# Shaping a minibinder against a ferredoxin

The starting design was a helical minibinder of 76 residues, set against a largely loop-built surface of a ferredoxin from Cytophagales.

Target sequence: MENVIVITSLKDRSIIFSDNEESFLDIFKKEKIQWMNICGGKGKCTTCRMLVVNGSENISKPAEVEERFLFLNRLKPGERLACQAKPIKGRIEIKTPRDYKLPHINYSDD

Starting design: NFFEFALEAIALDDDDDDEIIEALMRFLLKFLKQFRQSGDPSVLEIIQKLIRILARKADPDFVKQLQEMYRAVVAN

The predicted pose of the binder on its target:
């Protein structure tokens, strides 16, 4: 299977995905992976950030709101919003940015 | 104390700035981490105030996550 998301901050948790237009955040919810999302995935905040470690070419193009947040320096280069970004194909490696880690979860890259 | 006064003013304001809400969340994460490491009861009151403010302003789906986070850290 070629289509896999690997979350390197969560002990390389691997998720097999299909090209069904789901966002990363939707996939995380289905897999019962806790991820910050204060605005509930409405594109109003940057708290659902993920840092792309590898495979950025396998992720949907940045949404308009992501481009705006990058321009405003509210997102950093290499970060995507899990509620906006969609996995398209292939292997994608991501991690939880340090400042957006949840305090009750033991991350493997602490 | 000025920090608590600022929190009360933010709690009363209905016109919420997304950047302020994100900043409040980062403060909450820092205080929860501090409480998890030290058990210092003095930060618990601030944690509870931040959770109440964020619960009013956050999406309902995330409010459940706030409650789970609080219980997991505070209740051990």
């Amino acid at each position: 299977m070629e289509n896999v998301i690997v979350i390197t901050s969560l002990k390389d948790r691997s998720i097999i995905f299909s090209d069904n237009e789901e966002s990363f955040l939707d996939i995380f919810k289905k897999e019962k992976i806790q991820w910050m999302n204060i605005c509930g995935g409405k594109g109003k905040c940057t708290t659902c950030r993920m840092l792309v470690v590898n495979g950025s070419e396998n992720i949907s193009k940045p949404a308009e709101v992501e481009e705006r947040f990058l321009f405003l320096n509210r997102l950093k280069p290499g970060e995507r919003l899990a509620c906006q970004a969609k996995p398209i194909k292939g292997r994608i490696e991501i991690k939880t940015p340090r400042d957006y880690k949840l305090p009750h979860i033991n991350y493997s890259d602490d | 104390n000025f920090f608590e006064f600022a929190l009360e003013a933010i709690a009363l304001d209905d016109d919420d700035d997304d950047e302020i809400i994100e900043a409040l969340m980062r403060f909450l994460l820092k205080f929860l981490k501090q409480f998890r490491q030290s058990g210092d009861p003095s930060v618990l009151e601030i944690i509870q105030k931040l959770i109440r403010i964020l619960a009013r302003k956050a999406d309902p789906d995330f409010v459940k996550q706030l409650q789970e986070m609080y219980r997991a850290v505070v209740a051990n």

All structures and outcomes here were computed, and none has been tested by experiment.

The binder made contact through helix 2, helix 4 and the loop before helix 4. Its Glu22 hydrogen-bonded to the target's Thr46 and formed a salt bridge with Arg74. The binder's Met25 and Phe62 lay against target Met36 and Ile38, while its Leu32, Met69 and Val73 gathered around target Pro103. Each new design was built on, and compared with, the best so far: the incumbent.

## L29W

Should L29W be adopted, the model predicted, the target would be held more weakly, so it was dropped. In helix 2, leucine had rested on the target's Met36 and Pro103. Tryptophan kept both and reached Leu102 as well. The contacts did not explain the loss, though the large ring may have fitted awkwardly.

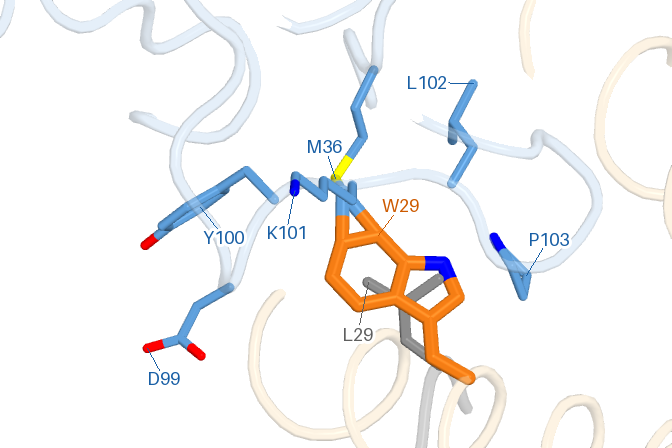
L29W near target Met36, Leu102 and Pro103, with the old side chain gray, the new one orange and the target's residues blue. The close-ups each come from a single predicted structure, whose polar contacts are dashed; the text goes by what most predictions agree on, which may be fewer bonds.

## K33N

Against the target, K33N made for an essentially unchanged binder in the prediction, and the incumbent stayed. This helix 2 lysine had only grazed the target's Arg98 and Pro103, and asparagine still brushed Pro103. So marginal a contact probably left little to lose.

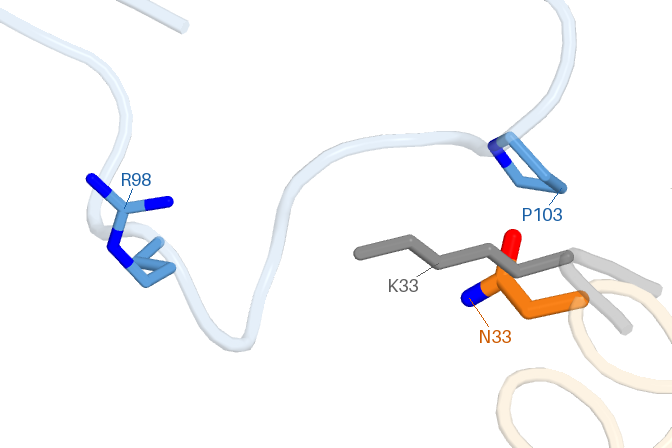
K33N beside target Arg98 and Pro103.

## D18Q+F62A+E68R

The computed outcome for D18Q+F62A+E68R was positive for binding, and this design became the incumbent. In helix 4, Phe62 had covered the target's Met36, Asn37 and Ile38, whereas alanine touched only Ile38. Binder positions 18 and 68 stayed at the fringe, near target Lys44 and Gln34 respectively.

Elsewhere, the binder's Arg26 gained a hydrogen bond to target Tyr100, its Leu29 traded Met36 for Tyr100, and its Ala58 met Ile38. Removing a bulky ring may have let the binder settle differently, but no mutation could be credited alone.

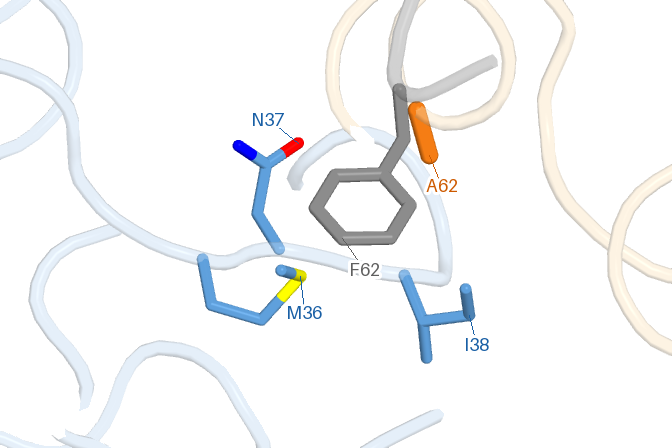
F62A beside target Met36, Asn37 and Ile38.

## L32E

Should L32E be adopted, the predicted hold would be far weaker, and it was discarded. Leu32, in helix 2, had lain against the target's Pro103; with glutamate, no reliable bound arrangement emerged. A carboxylate is costly to strip of water, and a nonpolar proline ring probably offered nothing in return.

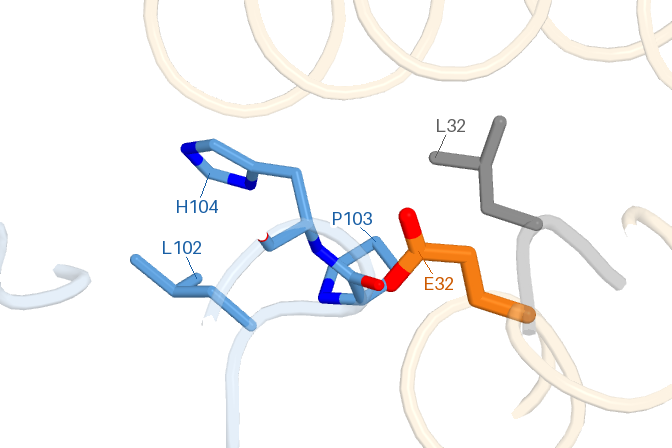
L32E laid onto the earlier design's pose, near target Leu102, Pro103 and His104.

## K33D+Q65E+M69Q

K33D+Q65E+M69Q made for a far worse predicted binder and was rejected. In the incumbent, Lys33 leaned on target Pro103, Gln65 hydrogen-bonded to the backbone of target Trp35, and Met69 lay across target Met36, Pro103 and His104. The new design could not be placed with confidence. Glutamate lacks glutamine's donor group, and a polar residue at 69 may have spoiled a greasy contact, but the effects were inseparable.

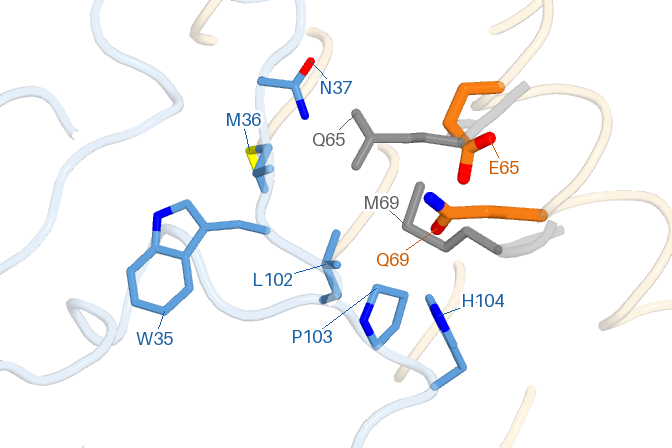
M69Q and Q65E near target Trp35, Met36, Pro103 and His104.

## R36K

Computed against the incumbent, R36K was flat for binding and was not retained. This helix 2 arginine had hydrogen-bonded to the target's Pro103 backbone and Asn106, and touched His104. Lysine kept just the backbone bond, suggesting that the other contacts added little.

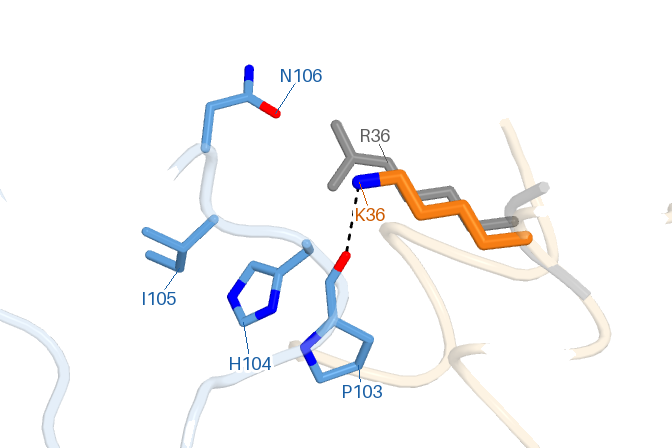
R36K near target Pro103, His104 and Asn106.

## E22I+M69Q

Should E22I+M69Q be adopted, the target would be held far more weakly in the model, so the incumbent stood. No trustworthy complex was found. Isoleucine could reproduce neither Glu22's hydrogen bonds to target Thr46 nor its salt bridge with Arg74. Glutamine again displaced the methionine beside target Pro103, so either mutation could have contributed.

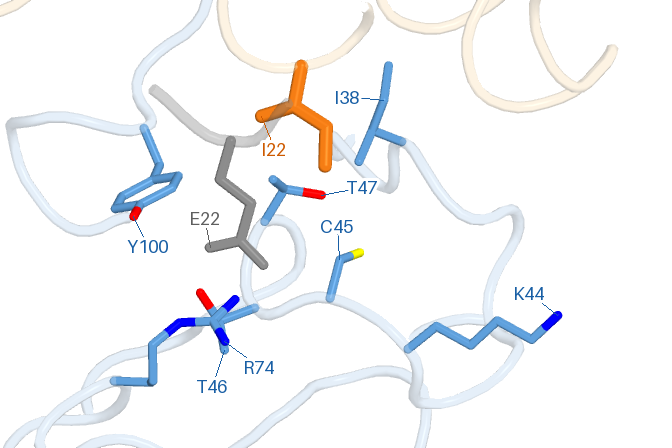
E22I laid onto the earlier design's pose, near target Thr46, Thr47 and Arg74.

## L32D+L66V+R68F

Against the target, L32D+L66V+R68F made for a far worse binder by prediction and was set aside. The binder's Leu32 had contacted target Pro103, its Leu66 had contacted Ile38, and its Arg68 had skimmed Gln34. The new design found no dependable placement. An acid at 32 echoed L32E and was a plausible culprit, although the helix 4 mutations were not tested alone.

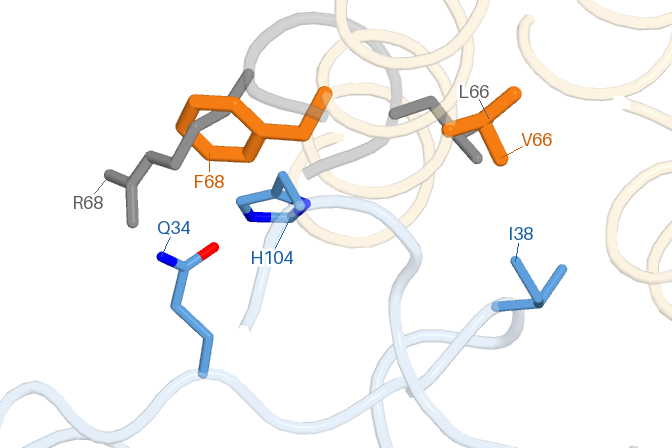
R68F and L66V near target Gln34, Ile38 and His104.

## Q18E+A62L

The computed result for Q18E+A62L was negative for binding, and neither mutation was kept. Binder position 18 remained peripheral, near target Lys44, and leucine at 62 touched Ile38 as alanine had. However, the binder's Ala58 lost Ile38, and its Leu29 swung from Tyr100 back to Met36. This partly undid the rearrangement seen with D18Q+F62A+E68R, hinting that position 62 preferred a small side chain.

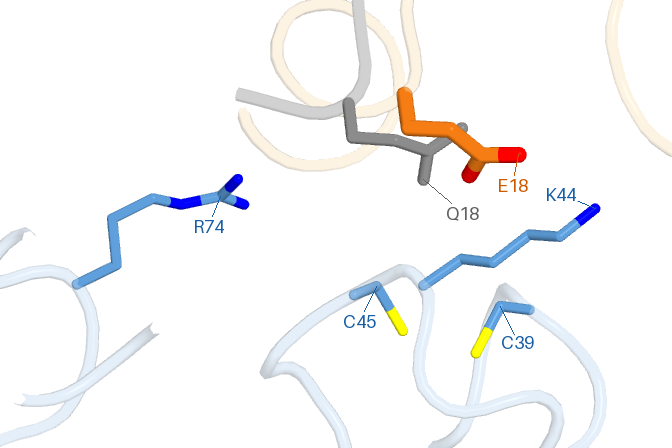
Q18E near target Lys44, Cys45 and Arg74.

## E22L+R26M+A58N

Should E22L+R26M+A58N be adopted, the expected hold would be far weaker, and it went no further. The model gave no convincing arrangement. Nonpolar side chains replaced both Glu22, partner to target Thr46 and Arg74, and Arg26, partner to Tyr100. A polar one replaced the loop alanine against target Ile38. Each was a possible mismatch.

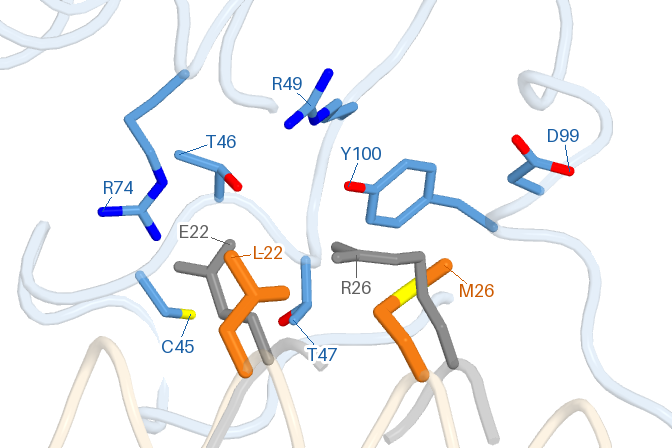
E22L and R26M near target Thr46, Arg49, Arg74 and Tyr100.

## R26E

R26E made for a worse predicted binder, leaving the incumbent in place. The binder's Arg26, in helix 2, had sat close to the target's Arg49, so reversing its charge should have relieved a repulsion. Glutamate even kept a hydrogen bond to target Tyr100. The contacts did not account for the decline, though nearby target Asp99 may have disfavored an acid.

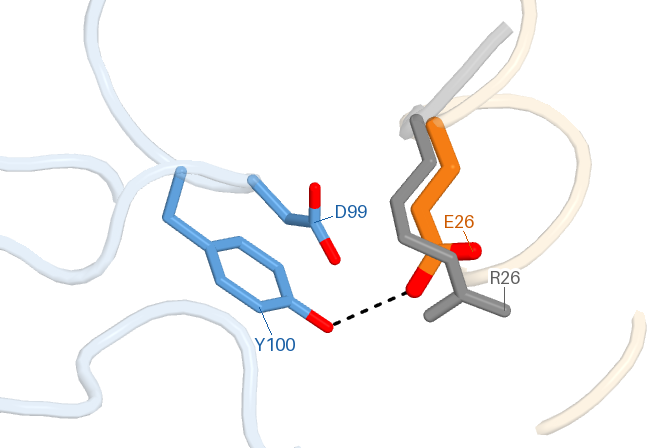
R26E beside target Asp99 and Tyr100.

## D59Y+Q65F

Computed against the incumbent, D59Y+Q65F was negative for binding and was dropped. The loop's Asp59 had made a backbone hydrogen bond to target Ile38, touched Cys39 and Gly40, and paired with Lys42. Tyrosine made no lasting contact. Phenylalanine at 65 exchanged the bond to target Trp35 for packing against Met36, Ile38 and Leu102, while the binder's Ala58 and Leu66 lost Ile38. The detached loop may have outweighed the new packing.

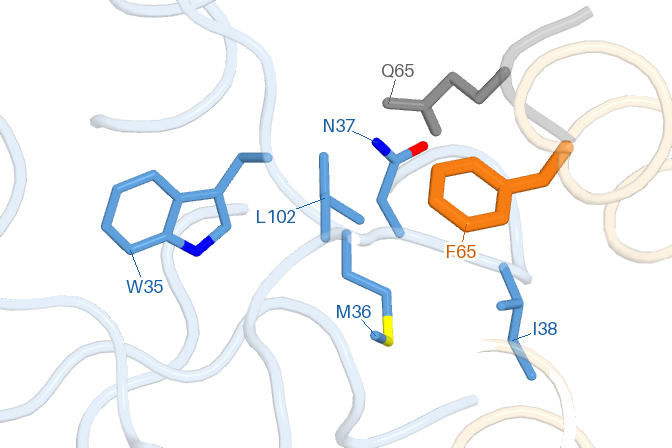
Q65F near target Trp35, Met36, Ile38 and Leu102.

## E22Q

Should E22Q be adopted, the modelled hold would be far weaker, so glutamate stayed. No credible complex remained. Glutamine is nearly the same size and can still form hydrogen bonds, but it has no charge to pair with target Arg74. Together with the isoleucine and leucine designs, this suggested that the site beside target Thr46 needed the carboxylate itself.

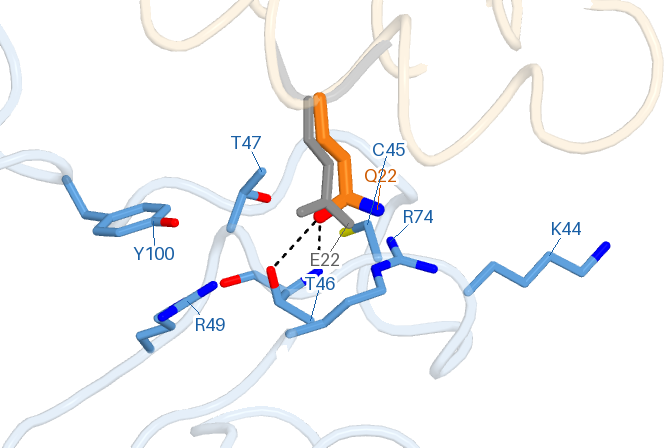
E22Q near target Thr46, Arg49 and Arg74.

## R26D+A62N+A72V

Against the target, R26D+A62N+A72V made for a far worse predicted binder and was rejected. Its position on the target was uncertain. The mutations put an acid where Arg26 had bonded to target Tyr100, a larger polar group where Ala62 had met Ile38, and a branched residue where Ala72 had met His104. The first two resembled earlier setbacks, but blame could not be assigned.

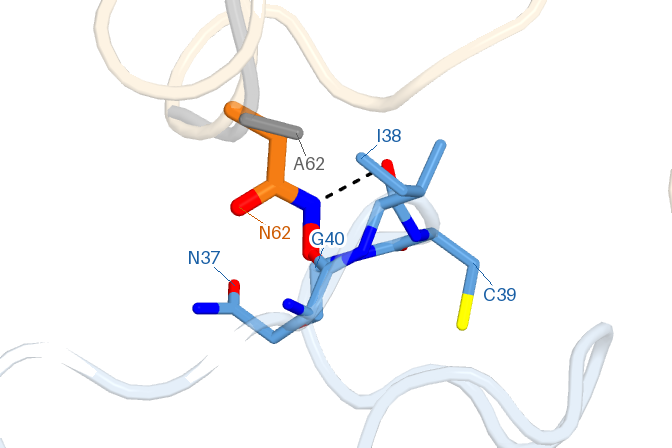
A62N near target Asn37, Ile38, Cys39 and Gly40.

## D59E

The computed effect of D59E was flat for binding, and the incumbent remained. The longer acid kept the salt bridge to target Lys42 and the contact with Cys39, but lost Gly40 and the backbone bond to Ile38. New hydrogen bonds, from binder Lys33 to the target's Arg98 backbone and from binder Arg68 to Gln34, may have compensated.

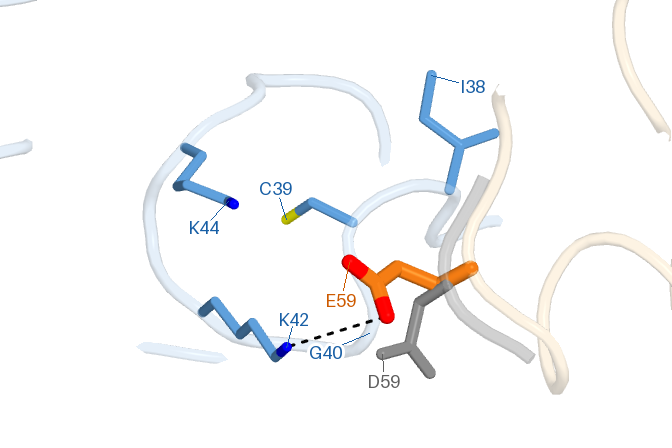
D59E near target Ile38, Cys39, Gly40 and Lys42.

## Q65I

Should Q65I be adopted, the model predicted, the target would be held more tightly, and this design became the incumbent. Helix 4 gave up its hydrogen bond to the target's Trp35 backbone, and isoleucine settled against Met36. A compact nonpolar group probably suited that methionine; the larger phenylalanine had only been tried alongside D59Y.

Elsewhere, the binder's Asp61 gained a salt bridge with target Lys29, and its Glu22 reached Arg49 and Tyr100. The binder's Asp59 lost its pairing with Lys42, which thus appeared dispensable.

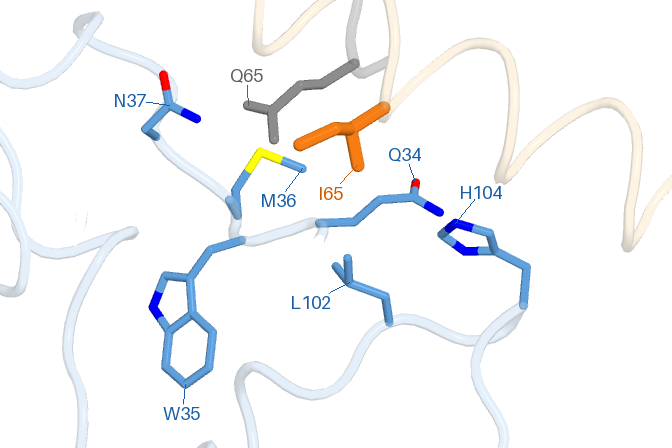
Q65I near target Trp35, Met36 and Asn37.

## M25L+R36K

Against the target, M25L+R36K made for a better predicted binder, and both mutations were carried forward. Leucine at 25 met the same target residues as methionine: Met36, Ile38, Thr47 and Tyr100. Lysine at 36 preserved the bond to the target's Pro103 backbone. The binder's Glu22 regained Cys45 but let go of Arg49 and Tyr100.

R36K alone had been neutral on an earlier incumbent, which pointed tentatively to M25L. The contacts showed no clear cause, although the less flexible leucine may have paid less to become ordered.

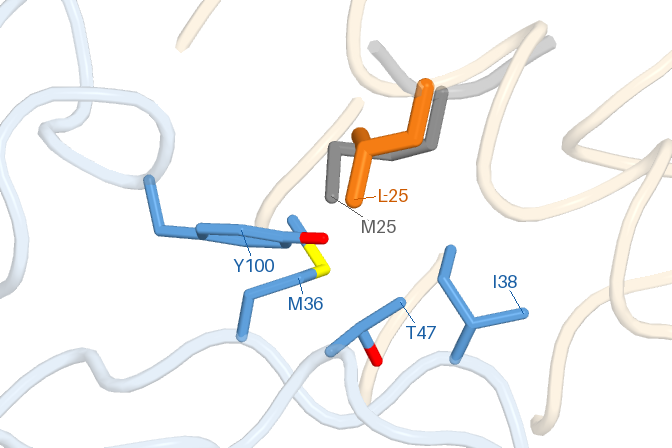
M25L among target Met36, Ile38, Thr47 and Tyr100.

## What this target wanted from a binder

The best design overall carried D18Q+M25L+R36K+F62A+Q65I+E68R. Its predicted binding was far better than that of the starting design, and its interface was modelled with confidence.

Final design: NFFEFALEAIALDDDDDQEIIEALLRFLLKFLKQFKQSGDPSVLEIIQKLIRILARKADPDAVKILQRMYRAVVAN

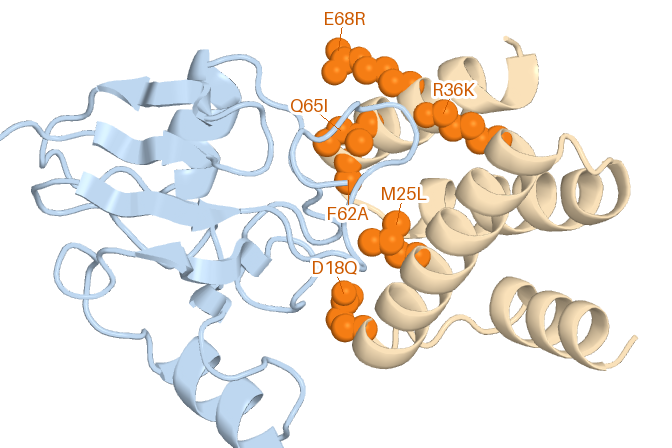
The whole final complex, with the target pale blue, the binder pale orange and side chains that differ from the start as orange spheres.

The predictions favored glutamate at binder position 22, facing target Thr46 and Arg74. Around target Met36, Ile38 and Tyr100, they favored modest nonpolar side chains: leucine at binder positions 25 and 29, isoleucine at 65 and, less certainly, alanine at 62. At target Pro103, they favored the binder's Leu32, probably supported by its Met69.

Among the binder's other polar positions, arginine was preferred at 26, beside target Tyr100. Position 36 accepted lysine or arginine, 59 accepted either acid, and 33 tolerated asparagine.

The predictions argued against removing the binder's charge at 22, putting acids at 26 or 32, or placing tryptophan at 29. Designs with glutamine at 69 or tyrosine at 59 also fared worse, though always in company with other mutations. Overall, they favored a charged anchor beside compact nonpolar packing, with no assured reward for extra bulk.